# Designing a nanobody against a molybdopterin synthase sulfur carrier

A phenylalanine, set just after a pair of prolines near the end of the chain, is the landmark of this site. The target is the sulfur carrier subunit of molybdopterin synthase from Algoriphagus, and the binder is a 124-residue nanobody. Nothing here is measured: the structures are computed, and each sequence change is judged by how a model rates the resulting interface.

Target sequence: MAEKLIIKAFGMVAEEIGQSEIWLDSVSDTQELLAILKERYPGLEGMKFSLAVDKELVSENQKIDGAREVALLPPFSGG

Starting nanobody: QVQLQESGGGLVQTGGSLRLSCKASGRTSSVKTMAWSRQAPGKQREFVASIILSDGDAYYSGSVKGRFTVSRDNAKETVYLQMNDLKPEDSAVYYCAASTEPWVSLDDGFYDYWGRGTQVTVSS

This is the structural model for those sequences.
Amino acid sequence: MAEKLIIKAFGMVAEEIGQSEIWLDSVSDTQELLAILKERYPGLEGMKFSLAVDKELVSENQKIDGAREVALLPPFSGG
Amino acid sequence: QVQLQESGGGLVQTGGSLRLSCKASGRTSSVKTMAWSRQAPGKQREFVASIILSDGDAYYSGSVKGRFTVSRDNAKETVYLQMNDLKPEDSAVYYCAASTEPWVSLDDGFYDYWGRGTQVTVSS
Repeated sequence: MAEKLIIKAFGMVAEEIGQSEIWLDSVSDTQELLAILKERYPGLEGMKFSLAVDKELVSENQKIDGAREVALLPPFSGG
Repeated sequence: QVQLQESGGGLVQTGGSLRLSCKASGRTSSVKTMAWSRQAPGKQREFVASIILSDGDAYYSGSVKGRFTVSRDNAKETVYLQMNDLKPEDSAVYYCAASTEPWVSLDDGFYDYWGRGTQVTVSS
């Protein structure tokens, strides 16, 4: 079976996506993930948020093949 | 207002362990997330670990993942940082922080409340 990746979204990111959790097929790195998300949800373009890959906060491109979860973490509440 | 008080810092040898505590007091019902950051001399403050109080979901920086564990005791309004396999580069002032949002951030501006810090020194 194809590996599934859960995307957890918070605050204004969740509002833009319309859901707090979505499922994607696994991707190779965080740069590819962001490109897919921004294509599917164009309102994410220009939003500031950080990523956590399997509960590890990351600040640069990171391989994520085999990861189970990525969180999209805005720096402030939407408002 | 919320006050945060850290304790448990000290001097420890490389490979050793310490457990930090942070007690929250005041209007703590608004606090949804608590976190640990650290600052070594001459460096910027950096995120260490955090925990969402409602479910205990915990997040870590890459530099401490696998060695540090954050936990909570909601009845005591306290979070802990268990630091194992300590290295000299872990030496810093460790700060407790709290947010009214139920998620985590690397950004210091995300956290509404900060403690005064506790010194951890790891000797070789």

Residues are numbered sequentially along each chain, not by an antibody scheme. In the starting model, the nanobody's CDR3 meets target F10, G11 and the stretch from L73 to S77. Its CDR2 and nearby framework meet target A52 and the loop from D54 to L57, with the backbone of framework Y60 hydrogen bonding to that loop. Every replacement is made in the nanobody, and each trial is compared with the parent, the best design so far.

Trial 1. Y59D + P102L makes predicted binding much weaker. In the parent, Y59 of CDR2 rests against target A52 and K55, while P102 of CDR3 only grazes target F10. Aspartate might pair with a lysine, but it offers little of a ring's packing surface. The model finds no reliable pose, so the new contacts are unknown.

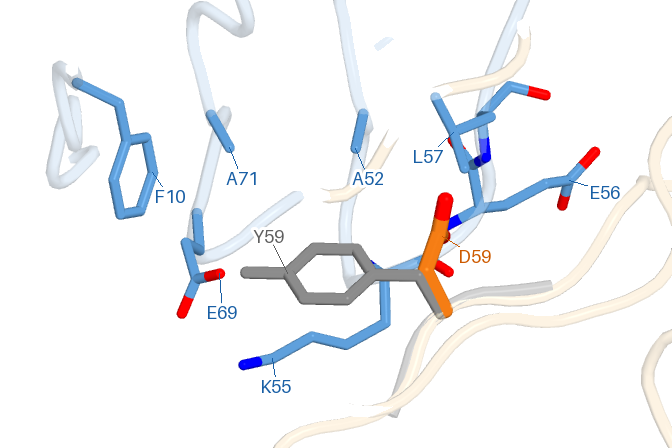
Y59D laid onto the parent's pose near target A52 and K55, with the old side chain gray, the new one orange and target residues blue. These views use one predicted model apiece and draw its polar contacts as dashes; a bond that most other predictions lack is treated as absent in the text.

Trial 2. With Y59F + E101D + S105T + F110I, predicted binding is far weaker. Position 59 keeps its ring but loses its hydroxyl. In CDR3, the acid that hydrogen bonds to target S77 is shortened, and the ring lying on target P75 is removed. No convincing pose emerges, and the blame cannot be divided.

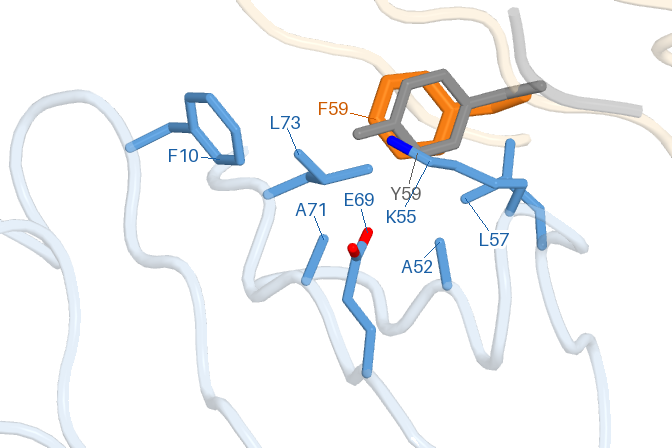
Y59F near target A52, K55 and L57.

Trial 3. Y59Q + E101S also gives much weaker predicted binding. Glutamine is a flexible substitute for the flat ring against target A52 and K55, and serine may be too short to reach target S77. Either could explain why the complex is no longer modelled with confidence.

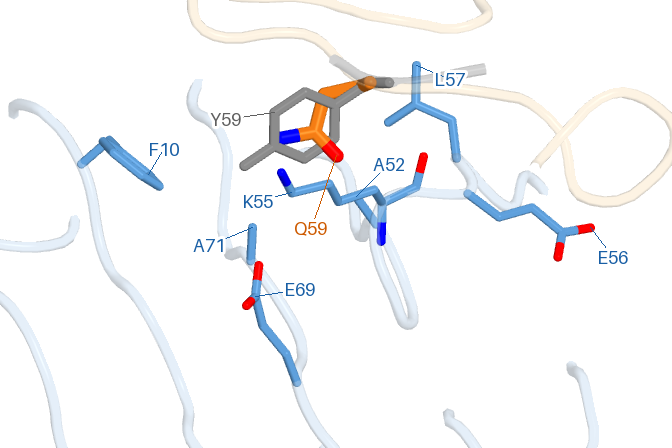
Y59Q near target A52 and K55.

Trial 4. For Y59N + W103Y + S105V + L106I, predicted binding falls sharply. The parent's W103 spreads across target F10, G11, L73, P74, F76 and S77, and hydrogen bonds to the target's backbone at P74. Tyrosine is unlikely to reproduce that fit, though the other replacements may share responsibility for the uncertain pose.

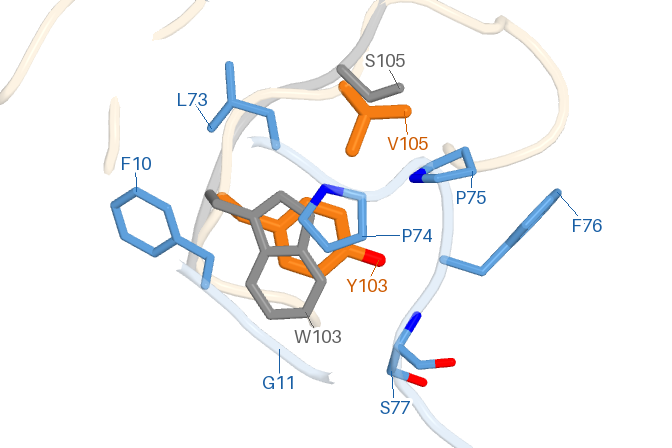
W103Y + S105V laid onto the parent's pose near target F10, P74 and F76.

Trial 5. D57Q + Y59G + S105T + F110L leaves predicted binding much weaker. Glutamine cannot form the salt bridge that CDR2's D57 makes with target K55, and glycine removes the side chain packed against that same lysine. CDR3 also loses its ring on target P75. No dependable pose remains to tell these losses apart.

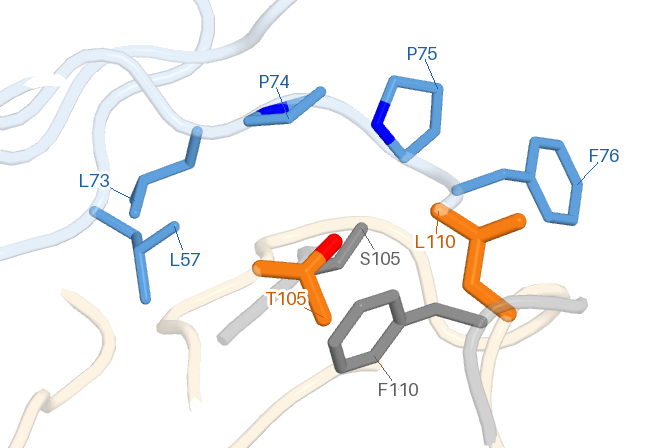
F110L + S105T laid onto the parent's pose near target P74, P75 and F76.

Trial 6. A58R + E101Q leaves predicted binding about the same, and the parent stays. Arginine only brushes target K55, as alanine did. Q101 gives up the hydrogen bond to target S77 and leans on target F76, while W103 also loses touch with that serine. Contact with target S77 looks dispensable.

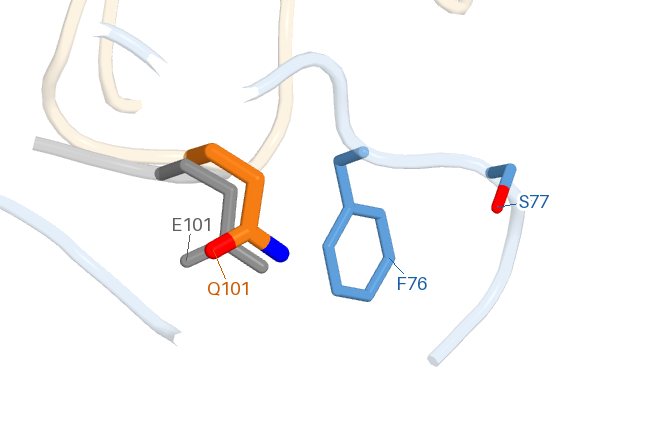
E101Q beside target F76 and S77.

Trial 7. Predicted binding with E101Y + V104W is far weaker. The parent's V104 is a small hydrophobic side chain against target L57 and L73, and tryptophan may crowd that space. Tyrosine adds bulk near target S77 too, and without a trustworthy pose neither is ruled out.

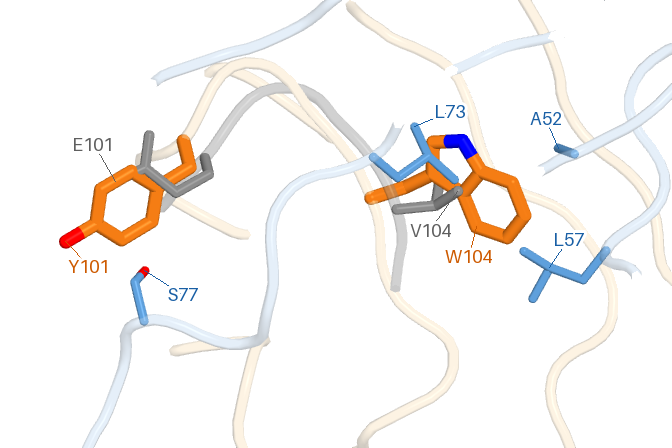
V104W + E101Y near target L57, L73 and S77.

Trial 8. E101Q + G109N makes no real difference to predicted binding and is not kept. Q101 touches target S77 without the hydrogen bond, and N109 loses glycine's faint contact with target F76. Position 101 again seems not to need its charge, which turns suspicion in trial 3 toward Y59Q, although serine and glutamine may behave differently.

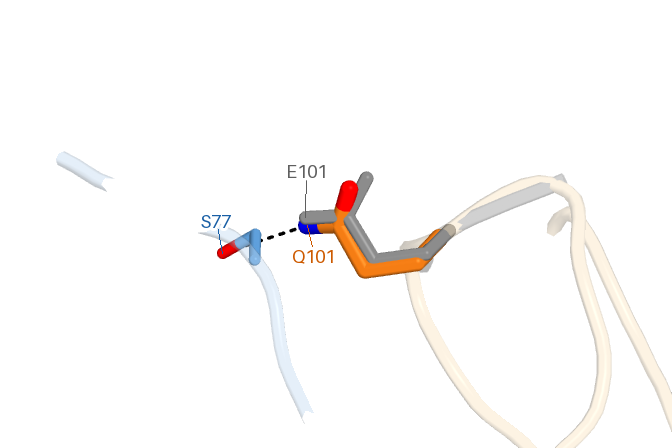
E101Q beside target S77.

Trial 9. Y59F + E101Q + W103F + L106V gives much weaker predicted binding. Since E101Q has been tolerated, the others are likelier causes of the unresolved pose. Phenylalanine at 103 has no ring NH to offer the backbone of target P74, valine has less reach toward target L57, and position 59 again lacks its hydroxyl.

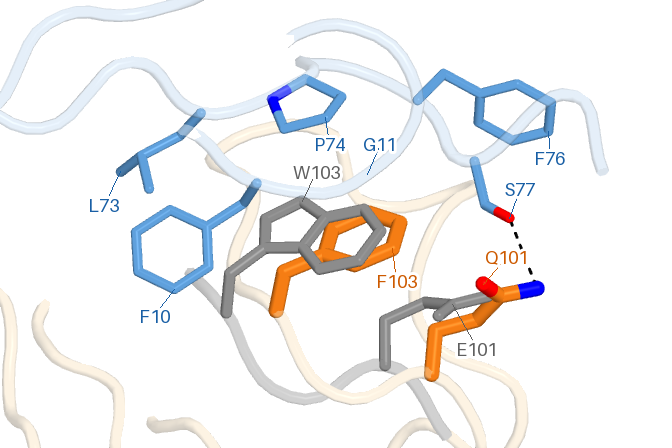
W103F + E101Q near target F10, P74, F76 and S77.

Trial 10. Under S105L + L106W + D107K + F110V, predicted binding drops steeply. This enlarges side chains beside target P74 and L57, reverses a charge near target P75 and F76, and shrinks the residue lying on target P75. Crowding and lost packing are both plausible, but the model settles on no pose.

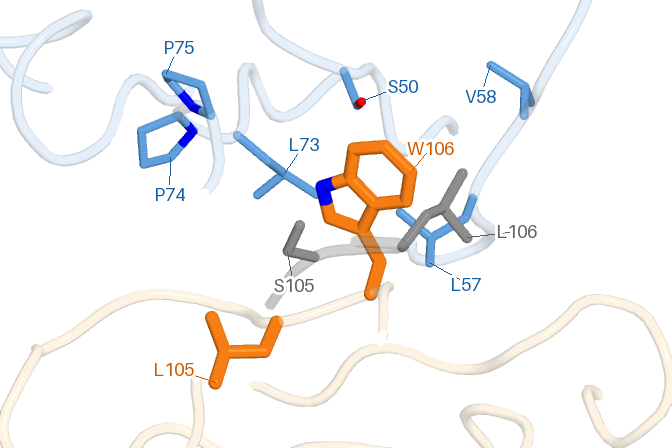
L106W + S105L near target S50, L57 and P74.

Trial 11. S99G + L106P makes predicted binding stronger, and this design becomes the parent. P106 keeps leucine's contact with target L57 and adds target S50, although V104 no longer packs against that leucine. Position 99 has no steady target contact before or after. A rigid proline and a flexible glycine may help CDR3 settle into place, but their effects are not separated.

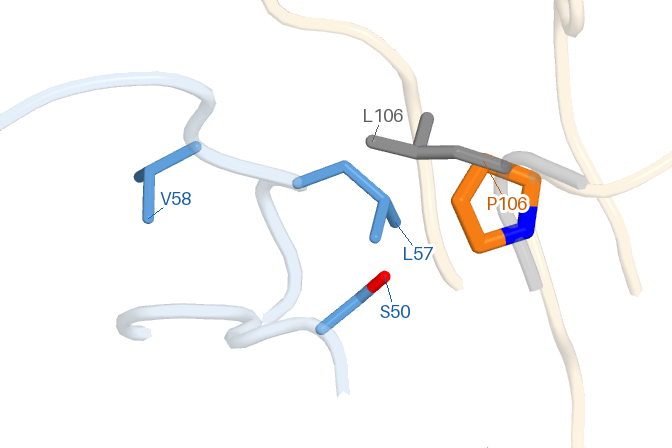
L106P beside target S50, L57 and V58.

Trial 12. S105F + F110I makes predicted binding much weaker than the new parent's. Both positions only skim target P74 and P75 in that parent, so the existing contacts explain little. A ring at 105 may not fit, or F110 may help shape CDR3. The pose is too uncertain to say.

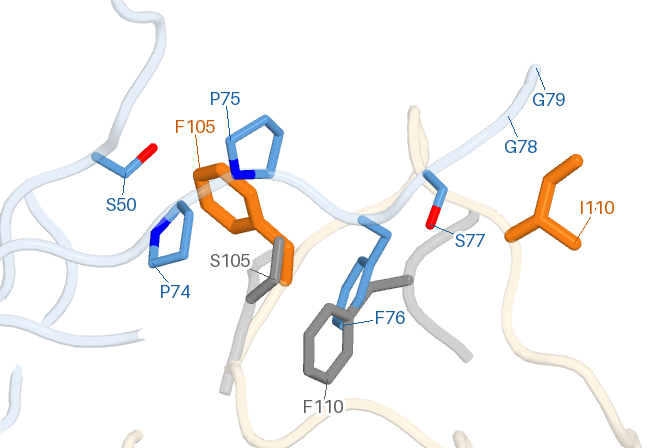
S105F + F110I near target P74, P75 and F76.

Trial 13. The result of P102N + W103F + S105A + F110V is far weaker predicted binding. The parent's W103 still covers target F10, G11, P74 and F76. Its lost surface and hydrogen bond are an obvious explanation for the lack of a credible pose, but F110 is replaced here too.

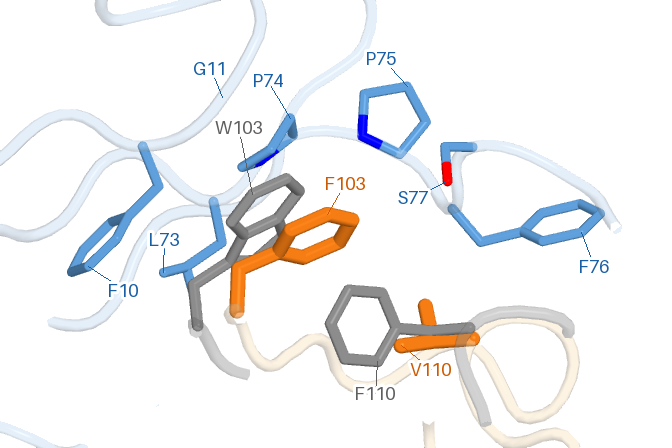
W103F + F110V near target F10, P74, P75 and F76.

Trial 14. D57Y + Y59D + V104K + G109Y weakens predicted binding greatly. In this parent, D57 forms salt bridges with target K8 and K55, despite the like charge of target E69 nearby, and Y59 also reaches target A71. Both side chains go, while a charge replaces the valine on hydrophobic target L73. No reliable pose survives.

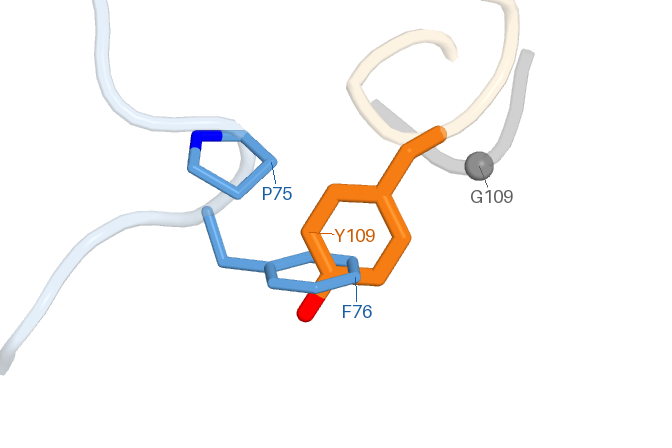
G109Y laid onto the parent's pose near target P75 and F76.

Trial 15. With P106L + F110I, predicted binding is much weaker. Restoring leucine removes the proline that sits against target S50 and L57. The starting design managed a pose with that leucine, whereas this variant has no firm one, so F110I or the pairing of leucine with G99 may contribute.

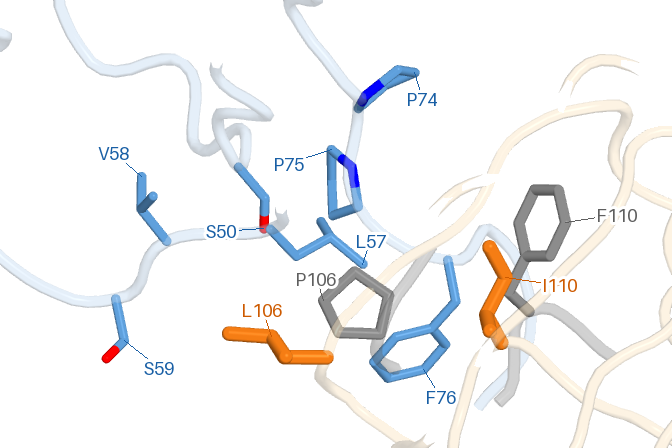
P106L + F110I near target S50, L57 and P75.

Trial 16. T33S + P102G + D108P + D112V gives stronger predicted binding and becomes the parent. Position 33 in CDR1 and positions 108 and 112 in CDR3 have no steady target contact in either design. G102 grazes target F10 as proline did, and V104 loses its packing on target L73. These contacts do not explain the gain, which may come from loop shape or reduced negative charge.

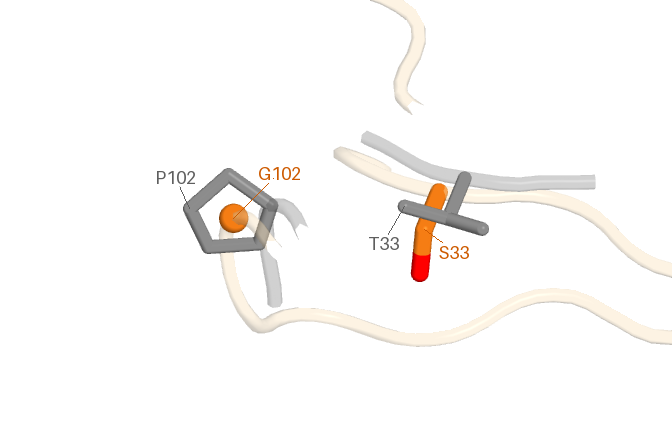
P102G + T33S, with no target residue close enough to be drawn.

Trial 17. I52P + D57S + Y59F + G109S makes predicted binding far weaker. P52 in CDR2 loses isoleucine's packing on target F10, and S57 trades the salt bridges to target K8 and K55 for a hydrogen bond to the latter. F59 adds contacts with target L57 and L73, and S109 brushes target P75 and F76. These additions apparently cannot offset the losses.

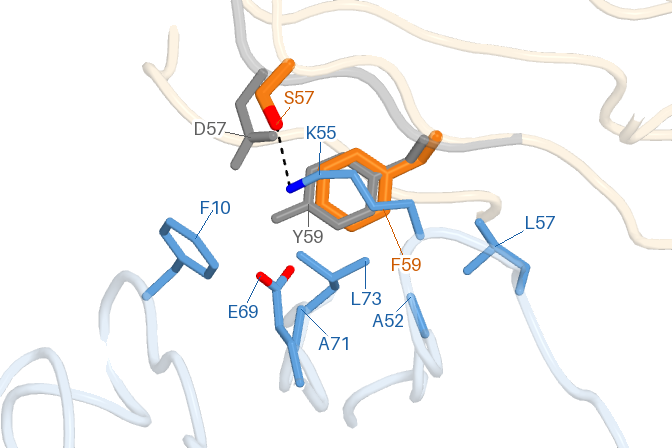
Y59F + D57S near target A52, K55, L57 and L73.

The best design overall comes from trial 16 and carries T33S + S99G + P102G + L106P + D108P + D112V. Its predicted binding is much stronger than the starting design's, though its modelled interface is only moderately confident.

Final nanobody: QVQLQESGGGLVQTGGSLRLSCKASGRTSSVKSMAWSRQAPGKQREFVASIILSDGDAYYSGSVKGRFTVSRDNAKETVYLQMNDLKPEDSAVYYCAAGTEGWVSPDPGFYVYWGRGTQVTVSS

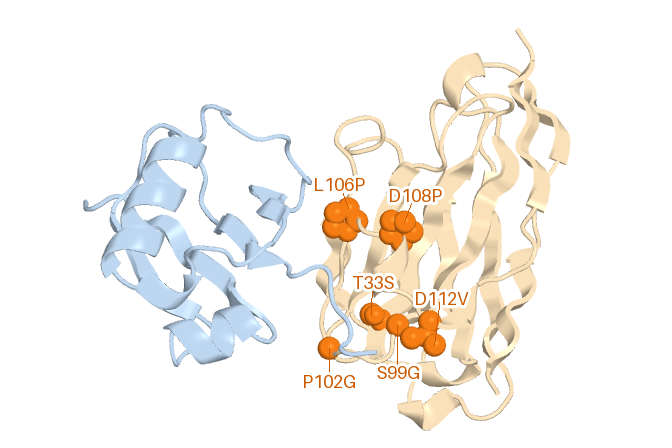
The final complex, with the target pale blue, the nanobody pale orange and side chains that differ from the start as orange spheres.

## What this target wants

In CDR3, the predictions favor tryptophan at 103, covering target F10, G11, P74 and F76 and hydrogen bonding to the backbone of target P74. They favor a compact proline at 106 against target S50 and L57, and phenylalanine at 110 on target P75 and F76, with D107 also touching target P75.

In CDR2, they favor hydrophobic I52 on target F10, acidic D57 for target K8 and K55, and tyrosine at 59 over target A52, K55 and A71. The framework completes the interface: F47 packs on target L57, Y60 pairs backbones with target K55 and L57, and K65 hydrogen bonds to the backbone of target D54.

The predictions argue against replacing nanobody D57, Y59, W103 or F110, and against adding bulk at 104 to 106, although none of these changes was tested alone. Position 101 tolerates glutamine. The modelled gains come from designs that keep the anchoring side chains and redistribute glycine and proline within CDR3.